User: How does this 70-residue minibinder sit on its target, a Flavobacteriaceae N-acetyltransferase?

Target: MGVSETTYLSFLTKKDARSLSSLMVSNKERFQRYFPKTLAQNLSVLDSETYIKNKAKERTDKTEFTFAIKETTSQLVAGLVILKDIDWNNKEGELAYCIGSNFEGKGLMKKAISEVSKIAFSKLQFSTLKIIVHKTNTASIRVAEKTGFIWKKTLLQEYTPPGESPMDMELYELERNN

Starting design: MAEYLYEQFIMYLFLNFDPPAREVVEEALEDGELSAEEIREALGEIYPEDVVEEIMEAVEEFLEAIEEEQ

Computed backbone of the complex, before any changes:
Amino acid sequence: MGVSETTYLSFLTKKDARSLSSLMVSNKERFQRYFPKTLAQNLSVLDSETYIKNKAKERTDKTEFTFAIKETTSQLVAGLVILKDIDWNNKEGELAYCIGSNFEGKGLMKKAISEVSKIAFSKLQFSTLKIIVHKTNTASIRVAEKTGFIWKKTLLQEYTPPGESPMDMELYELERNN
Amino acid sequence: MAEYLYEQFIMYLFLNFDPPAREVVEEALEDGELSAEEIREALGEIYPEDVVEEIMEAVEEFLEAIEEEQ
């Protein structure tokens, strides 16, 4: 990563707790539908401290990998990229991602997904990455498309947001060496 | 220590080395009490020489970068 980049990818550290909770609280409505669990775990500085410790343990255990998108100048957390639902037998995993409203429309998530994909393929030995997104989430779909993910199929009744009925989701995949 | 450089180095250790190497280097950097030579000796108790040399090249490169930032 270049020193002049406006954002960079890193792991969360203990000192990110306040920035992370602030991000989540200020974007509560935007994250509630597709990230209710992550949101609920980051509603205070203390919650975020616990969340960060848990993510470090998951990283060590290789059960889930959480990356932060951080502003270079301020070190503030702008968003998250989470590699989850990992199947080590098939070397497959799902990318979920969220970014604060102040950071939208600047190509930052495209950059982060490209970087995480490279890490997953070259360093973590994944074969396939998945993005699962609702058809109306056009911003996330564009990120998937611009980073080389290819639509595969509709997953019927794949996700049930809090207080809503099950909804169909769209499966996008990226293969190693694509 | 420049926070950005430290964060990038920790991610590098995670992505390229097993947990024991990461823990030794992280503790040494946090304490500021261990020299590069002491880090090398501690790693040598865990790893063969060629692995230790690879880790130490990264450690020395990071320390040099930190000194240049000061």

Expert: Mainly through its first helix. Binder Met11 and Phe14 rest against a patch including target Phe11, Phe65 and Phe67, while binder Glu7 hydrogen-bonds to target Tyr8 and pairs with target Lys70. The second helix reaches target Thr60. All structures and binding changes here are computed, not measured.

User: How does binding shift, if at all, with R22W?

Expert: It is predicted to shift upward. In the binder's second helix, Arg22 hydrogen-bonds to target Thr60; tryptophan instead lies against target Arg59 and Thr60. Removing a positive charge near that arginine may help. Target Lys123 also trades binder Leu15 and Asn16 for binder Asp18 and the backbones of Phe14 and Phe17. The replacement is kept.

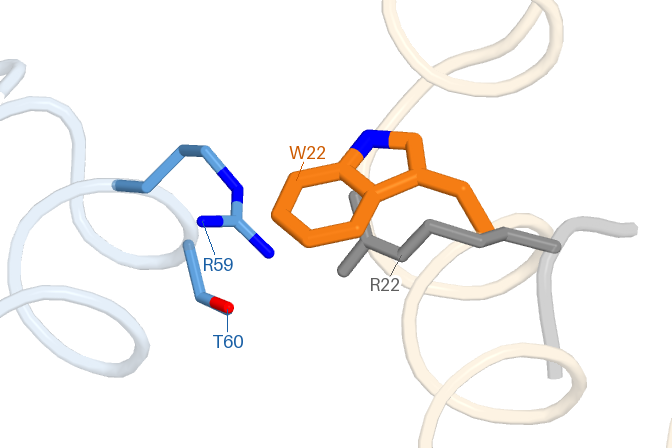
R22W beside target Arg59 and Thr60, with the old side chain gray, the new one orange and target residues blue. Here and below, any dashes link polar atoms that lie close in one sampled model; a bond that most other predictions lack is treated as absent in the text.

User: Could E7L with D31Y boost binding?

Expert: No, predicted binding falls far below the best design so far, and both are dropped. The binder cannot be placed reliably, so its new contacts are unknown. Leucine cannot make Glu7's polar bonds, a plausible cause since binder loop residue Asp31 has no stable target contact, but the effects are not separated.

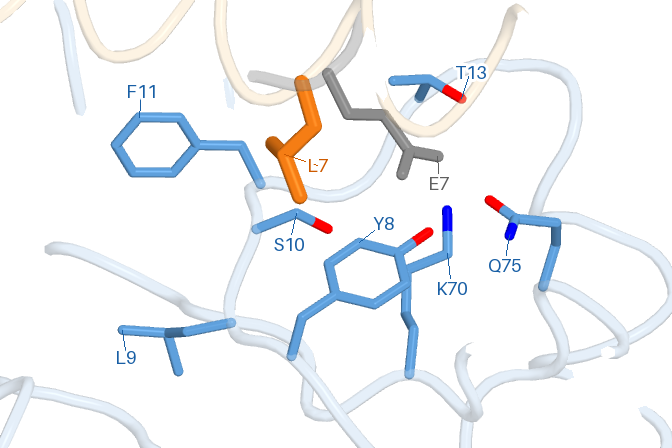
E7L overlaid on the earlier pose, near target Tyr8 and Lys70.

User: Predict the direction in which E3W with W22E shifts affinity.

Expert: Neither direction; predicted affinity is about unchanged. In the binder's first helix, Trp3 still touches target Lys15 but loses Glu3's salt bridge to it and hydrogen bond to target Thr13. Binder Glu22 gives up target Thr60 and gains a salt bridge to target Arg59. Gains and losses may cancel, and neither replacement is kept.

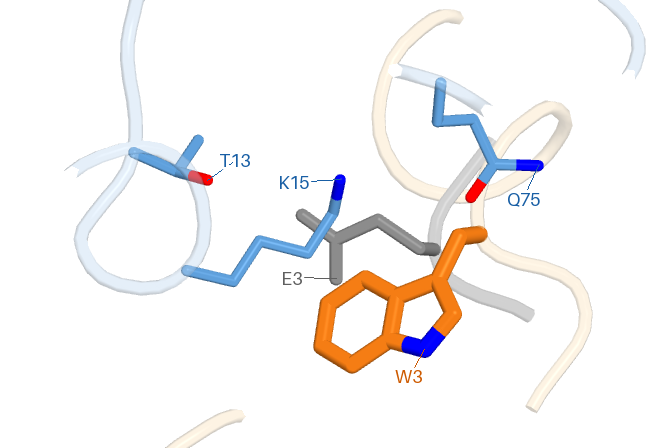
E3W beside target Thr13, Lys15 and Gln75.

User: What shift, if any, comes with E7D?

Expert: An upward one in modelled binding. Binder Asp7 retains the bonds to target Tyr8 and Lys70, now nestles against target Ser10, and no longer sits close to the like charge of target Asp16. The shorter side chain seems to fit these strands better, and it carries forward.

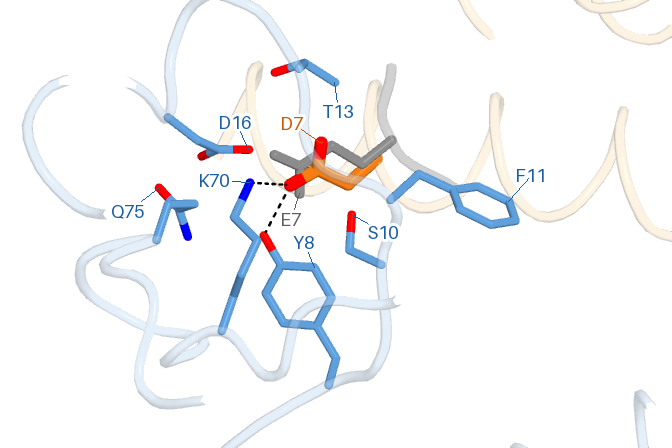
E7D among target Tyr8, Ser10, Asp16 and Lys70.

User: Could D7A strengthen binding?

Expert: No, it is expected to weaken it. Binder Ala7 still touches target Tyr8 and Ser10, but forms neither the hydrogen bond nor the salt bridge, suggesting that packing alone is insufficient here. Contacts with target Thr13 and Lys15 also go. The binder keeps Asp7.

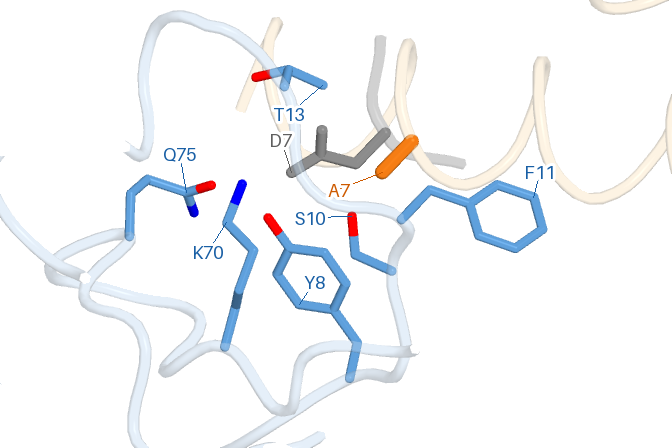
D7A near target Tyr8, Ser10 and Lys70.

User: Which way does affinity move with E3Q and P19Q?

Expert: Upward, by prediction. Binder Glu3 now pairs with target Lys70 but lies near negative target Asp16; neutral Gln3 gives up the pairing and hydrogen-bonds to that aspartate. In the binder's loop, Pro19 merely touches target Thr60, whereas Gln19 hydrogen-bonds to its backbone, although binder Trp22 loses that threonine. Either new bond could explain the gain, and both replacements stay.

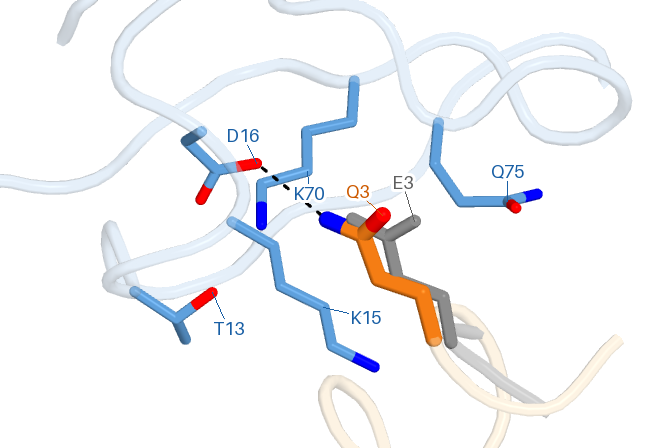
E3Q beside target Lys15, Asp16 and Lys70.

User: How does binding respond to F17Y with A28G?

Expert: Computed binding rises, making this the best design so far. Binder loop residue 17 bonds to target Lys123 through its backbone either way, and position 28 in the second helix has no stable target contact before or after. A salt bridge appears between binder Asp31 and target Lys14, but the replaced residues' own contacts do not explain the gain.

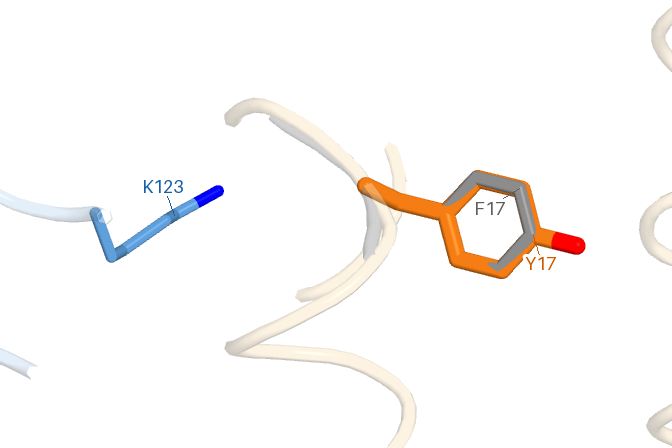
F17Y beside target Lys123.

User: Could Q8K improve affinity?

Expert: No, predicted affinity stays about level. Gln8, in the binder's first helix, only grazes target Tyr8; lysine rests against it and forms a salt bridge with target Glu5. The cost of taking those charges out of water may offset their attraction. The binder retains Gln8.

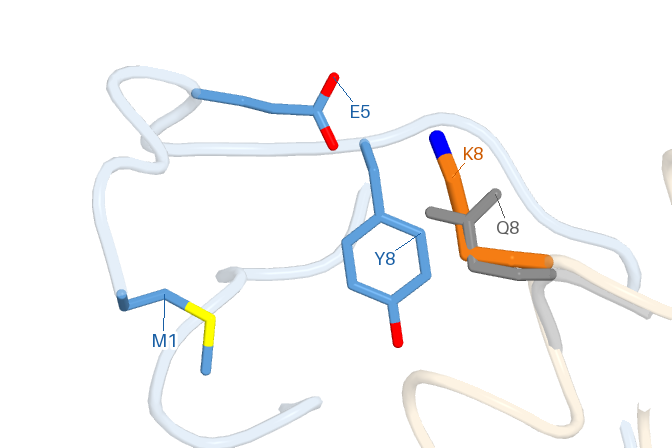
Q8K near target Met1, Glu5 and Tyr8.

User: Predict which way D7S moves affinity.

Expert: Downward; modelled affinity drops. Binder Ser7 hydrogen-bonds to target Ser10 but lacks aspartate's bonds to target Tyr8 and Lys70, and binder Gln3 loses its bond to target Asp16. Apparently it matters which partner the polar group reaches. The replacement is dropped.

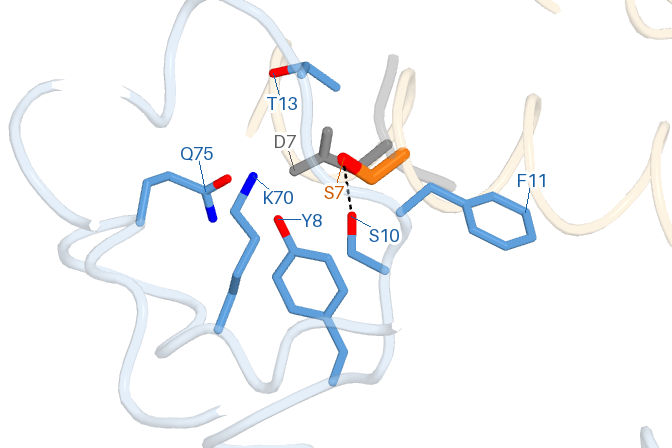
D7S among target Tyr8, Ser10 and Lys70.

User: Does binding shift with N16R and Y47V?

Expert: It is predicted to shift upward, and both carry forward. Binder position 16 ends the first helix and position 47 lies in a loop. Neither holds a lasting contact with the target before or after, so the contacts leave this gain unexplained.

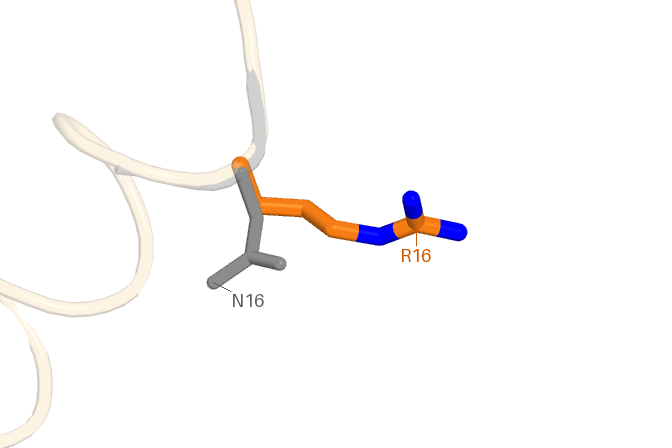
N16R, with no target residue near enough to draw.

User: Could D7N with E23L boost binding?

Expert: No, computed binding stays about the same. Binder Asn7 loses the salt bridge to target Lys70 but preserves the hydrogen bond to target Tyr8. In the binder's second helix, Leu23 only brushes target Thr60, which Glu23 rests against. Since alanine and serine lose the tyrosine bond and fare worse, it may matter more than the charge, though the second replacement clouds the comparison. Neither is kept.

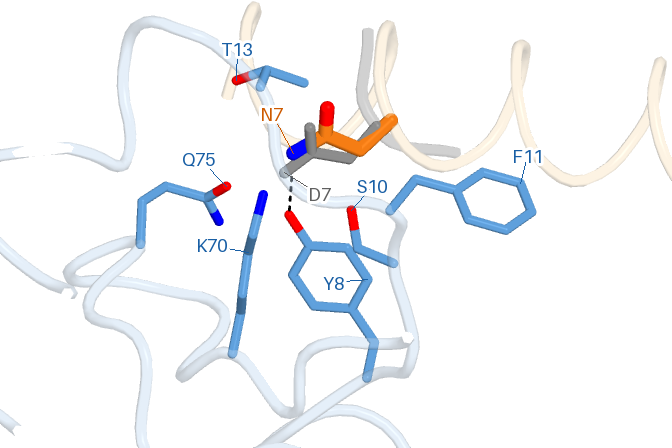
D7N beside target Tyr8, Ser10 and Lys70.

User: In which direction do E23D and E30F take affinity?

Expert: Sharply downward, in the prediction. Binder Asp23 goes from glutamate's simple contact with target Thr60 to a hydrogen bond, plus a salt bridge with target Arg59, but binder Gln19 loses its hold on that threonine. In the binder's loop, Glu30 touches target Lys14, while Phe30 touches target Lys15. Disturbing the glutamine or removing an acid near these lysines may outweigh the new bonds. Both are discarded.

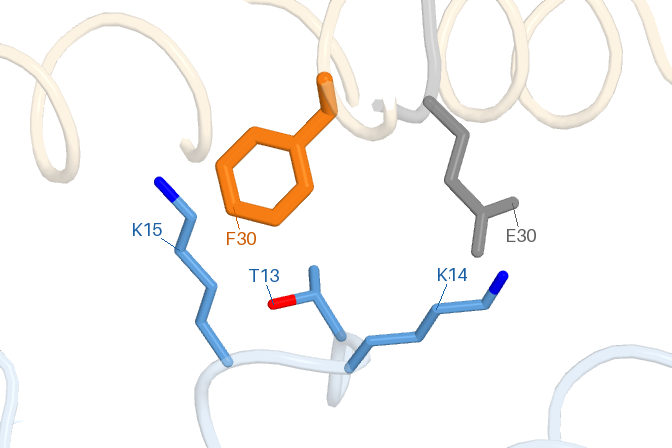
E30F near target Thr13, Lys14 and Lys15.

User: How does binding change, if at all, with D7I and L15V?

Expert: Predicted binding falls steeply, with no reliable placement to show new contacts. Isoleucine cannot reproduce binder Asp7's polar bonds, and valine may not reach target Ile119 as binder Leu15 does. Both also branch near the backbone, which could strain the first helix. The best design so far stands.

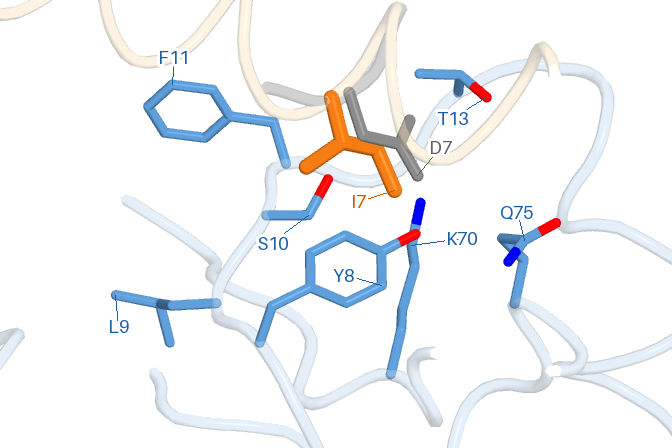
D7I overlaid on the earlier pose, near target Tyr8, Ser10 and Lys70.

User: Could D7K with F14Y tighten binding?

Expert: No, it is predicted to be far weaker, and the binder's position is uncertain. Lysine puts a positive charge where binder Asp7 pairs with target Lys70. Tyrosine adds a hydroxyl where binder Phe14 fits against target Phe11, Arg59 and Phe65. Repulsion, a buried polar group or both could be responsible. Neither carries forward.

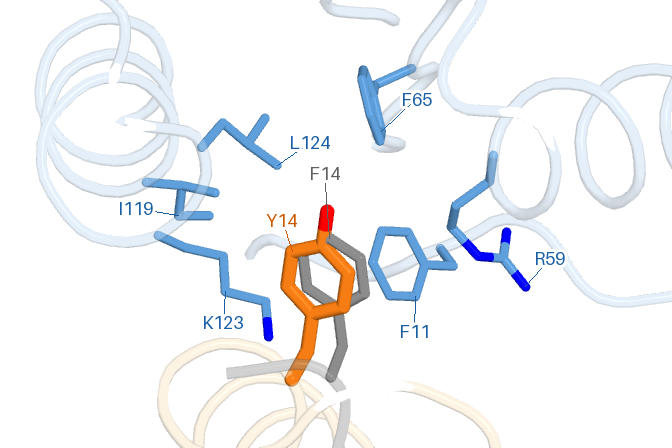
F14Y among target Phe11, Arg59, Phe65 and Lys123.

User: Predict the direction for Q3S with Y6L.

Expert: Downward; expected affinity drops a long way. Binder Ser3 still touches target Gln75 but loses Gln3's contacts with target Lys15 and Asp16. Along the same helix, Leu6 loses Tyr6's contact with target Thr13, and binder Gln19 also lets go of target Thr60. The shorter side chains may lack reach, though neither can be blamed alone. Both are dropped.

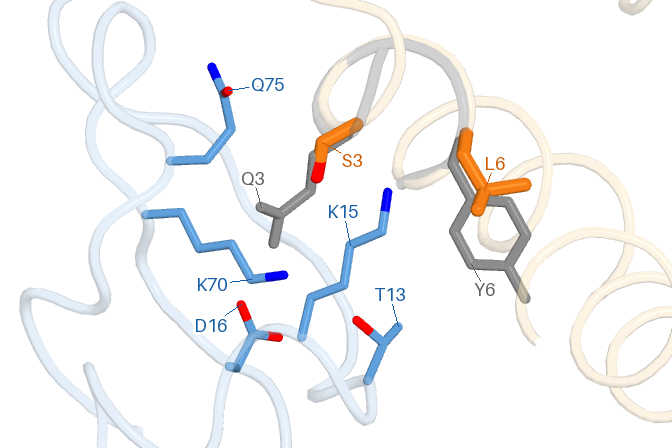
Q3S and Y6L near target Thr13, Lys15, Asp16 and Gln75.

User: Which design is best overall?

Expert: The one carrying E3Q, E7D, N16R, F17Y, P19Q, R22W, A28G and Y47V. It is predicted to bind far better than the start, with a confidently modelled interface.

Final design: MAQYLYDQFIMYLFLRYDQPAWEVVEEGLEDGELSAEEIREALGEIVPEDVVEEIMEAVEEFLEAIEEEQ

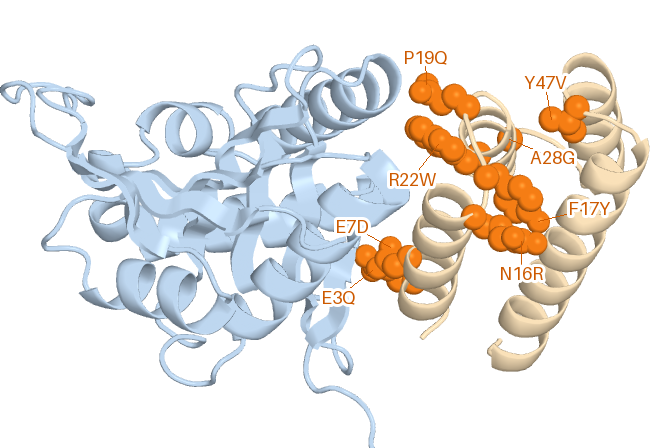
The final complex, with the target pale blue, the binder pale orange and side chains that differ from the start as orange spheres.

User: What does this target want from a binder?

Expert: The predictions favor a first helix with nonpolar Met11, Phe14 and Leu15 against target Phe11, Phe65, Phe67 and Ile119, though none is varied alone. The clearest preference is at binder position 7, for a short side chain that hydrogen-bonds to target Tyr8: aspartate, or possibly asparagine.

They also favor binder Trp22 over arginine beside target Arg59, and, as a pair, binder Gln3 and Gln19 reaching target Asp16 and Thr60. Binder Tyr4 and Tyr6 add aromatic packing, while binder Asp18, Glu26 and Asp31 supply acids for target Lys123, Arg59 and Lys14.

They disfavor alanine or serine at binder position 7. Leucine, isoleucine or lysine there, shortening binder positions 3 and 6, and E23D with E30F also look worth avoiding, although that evidence comes only from paired replacements.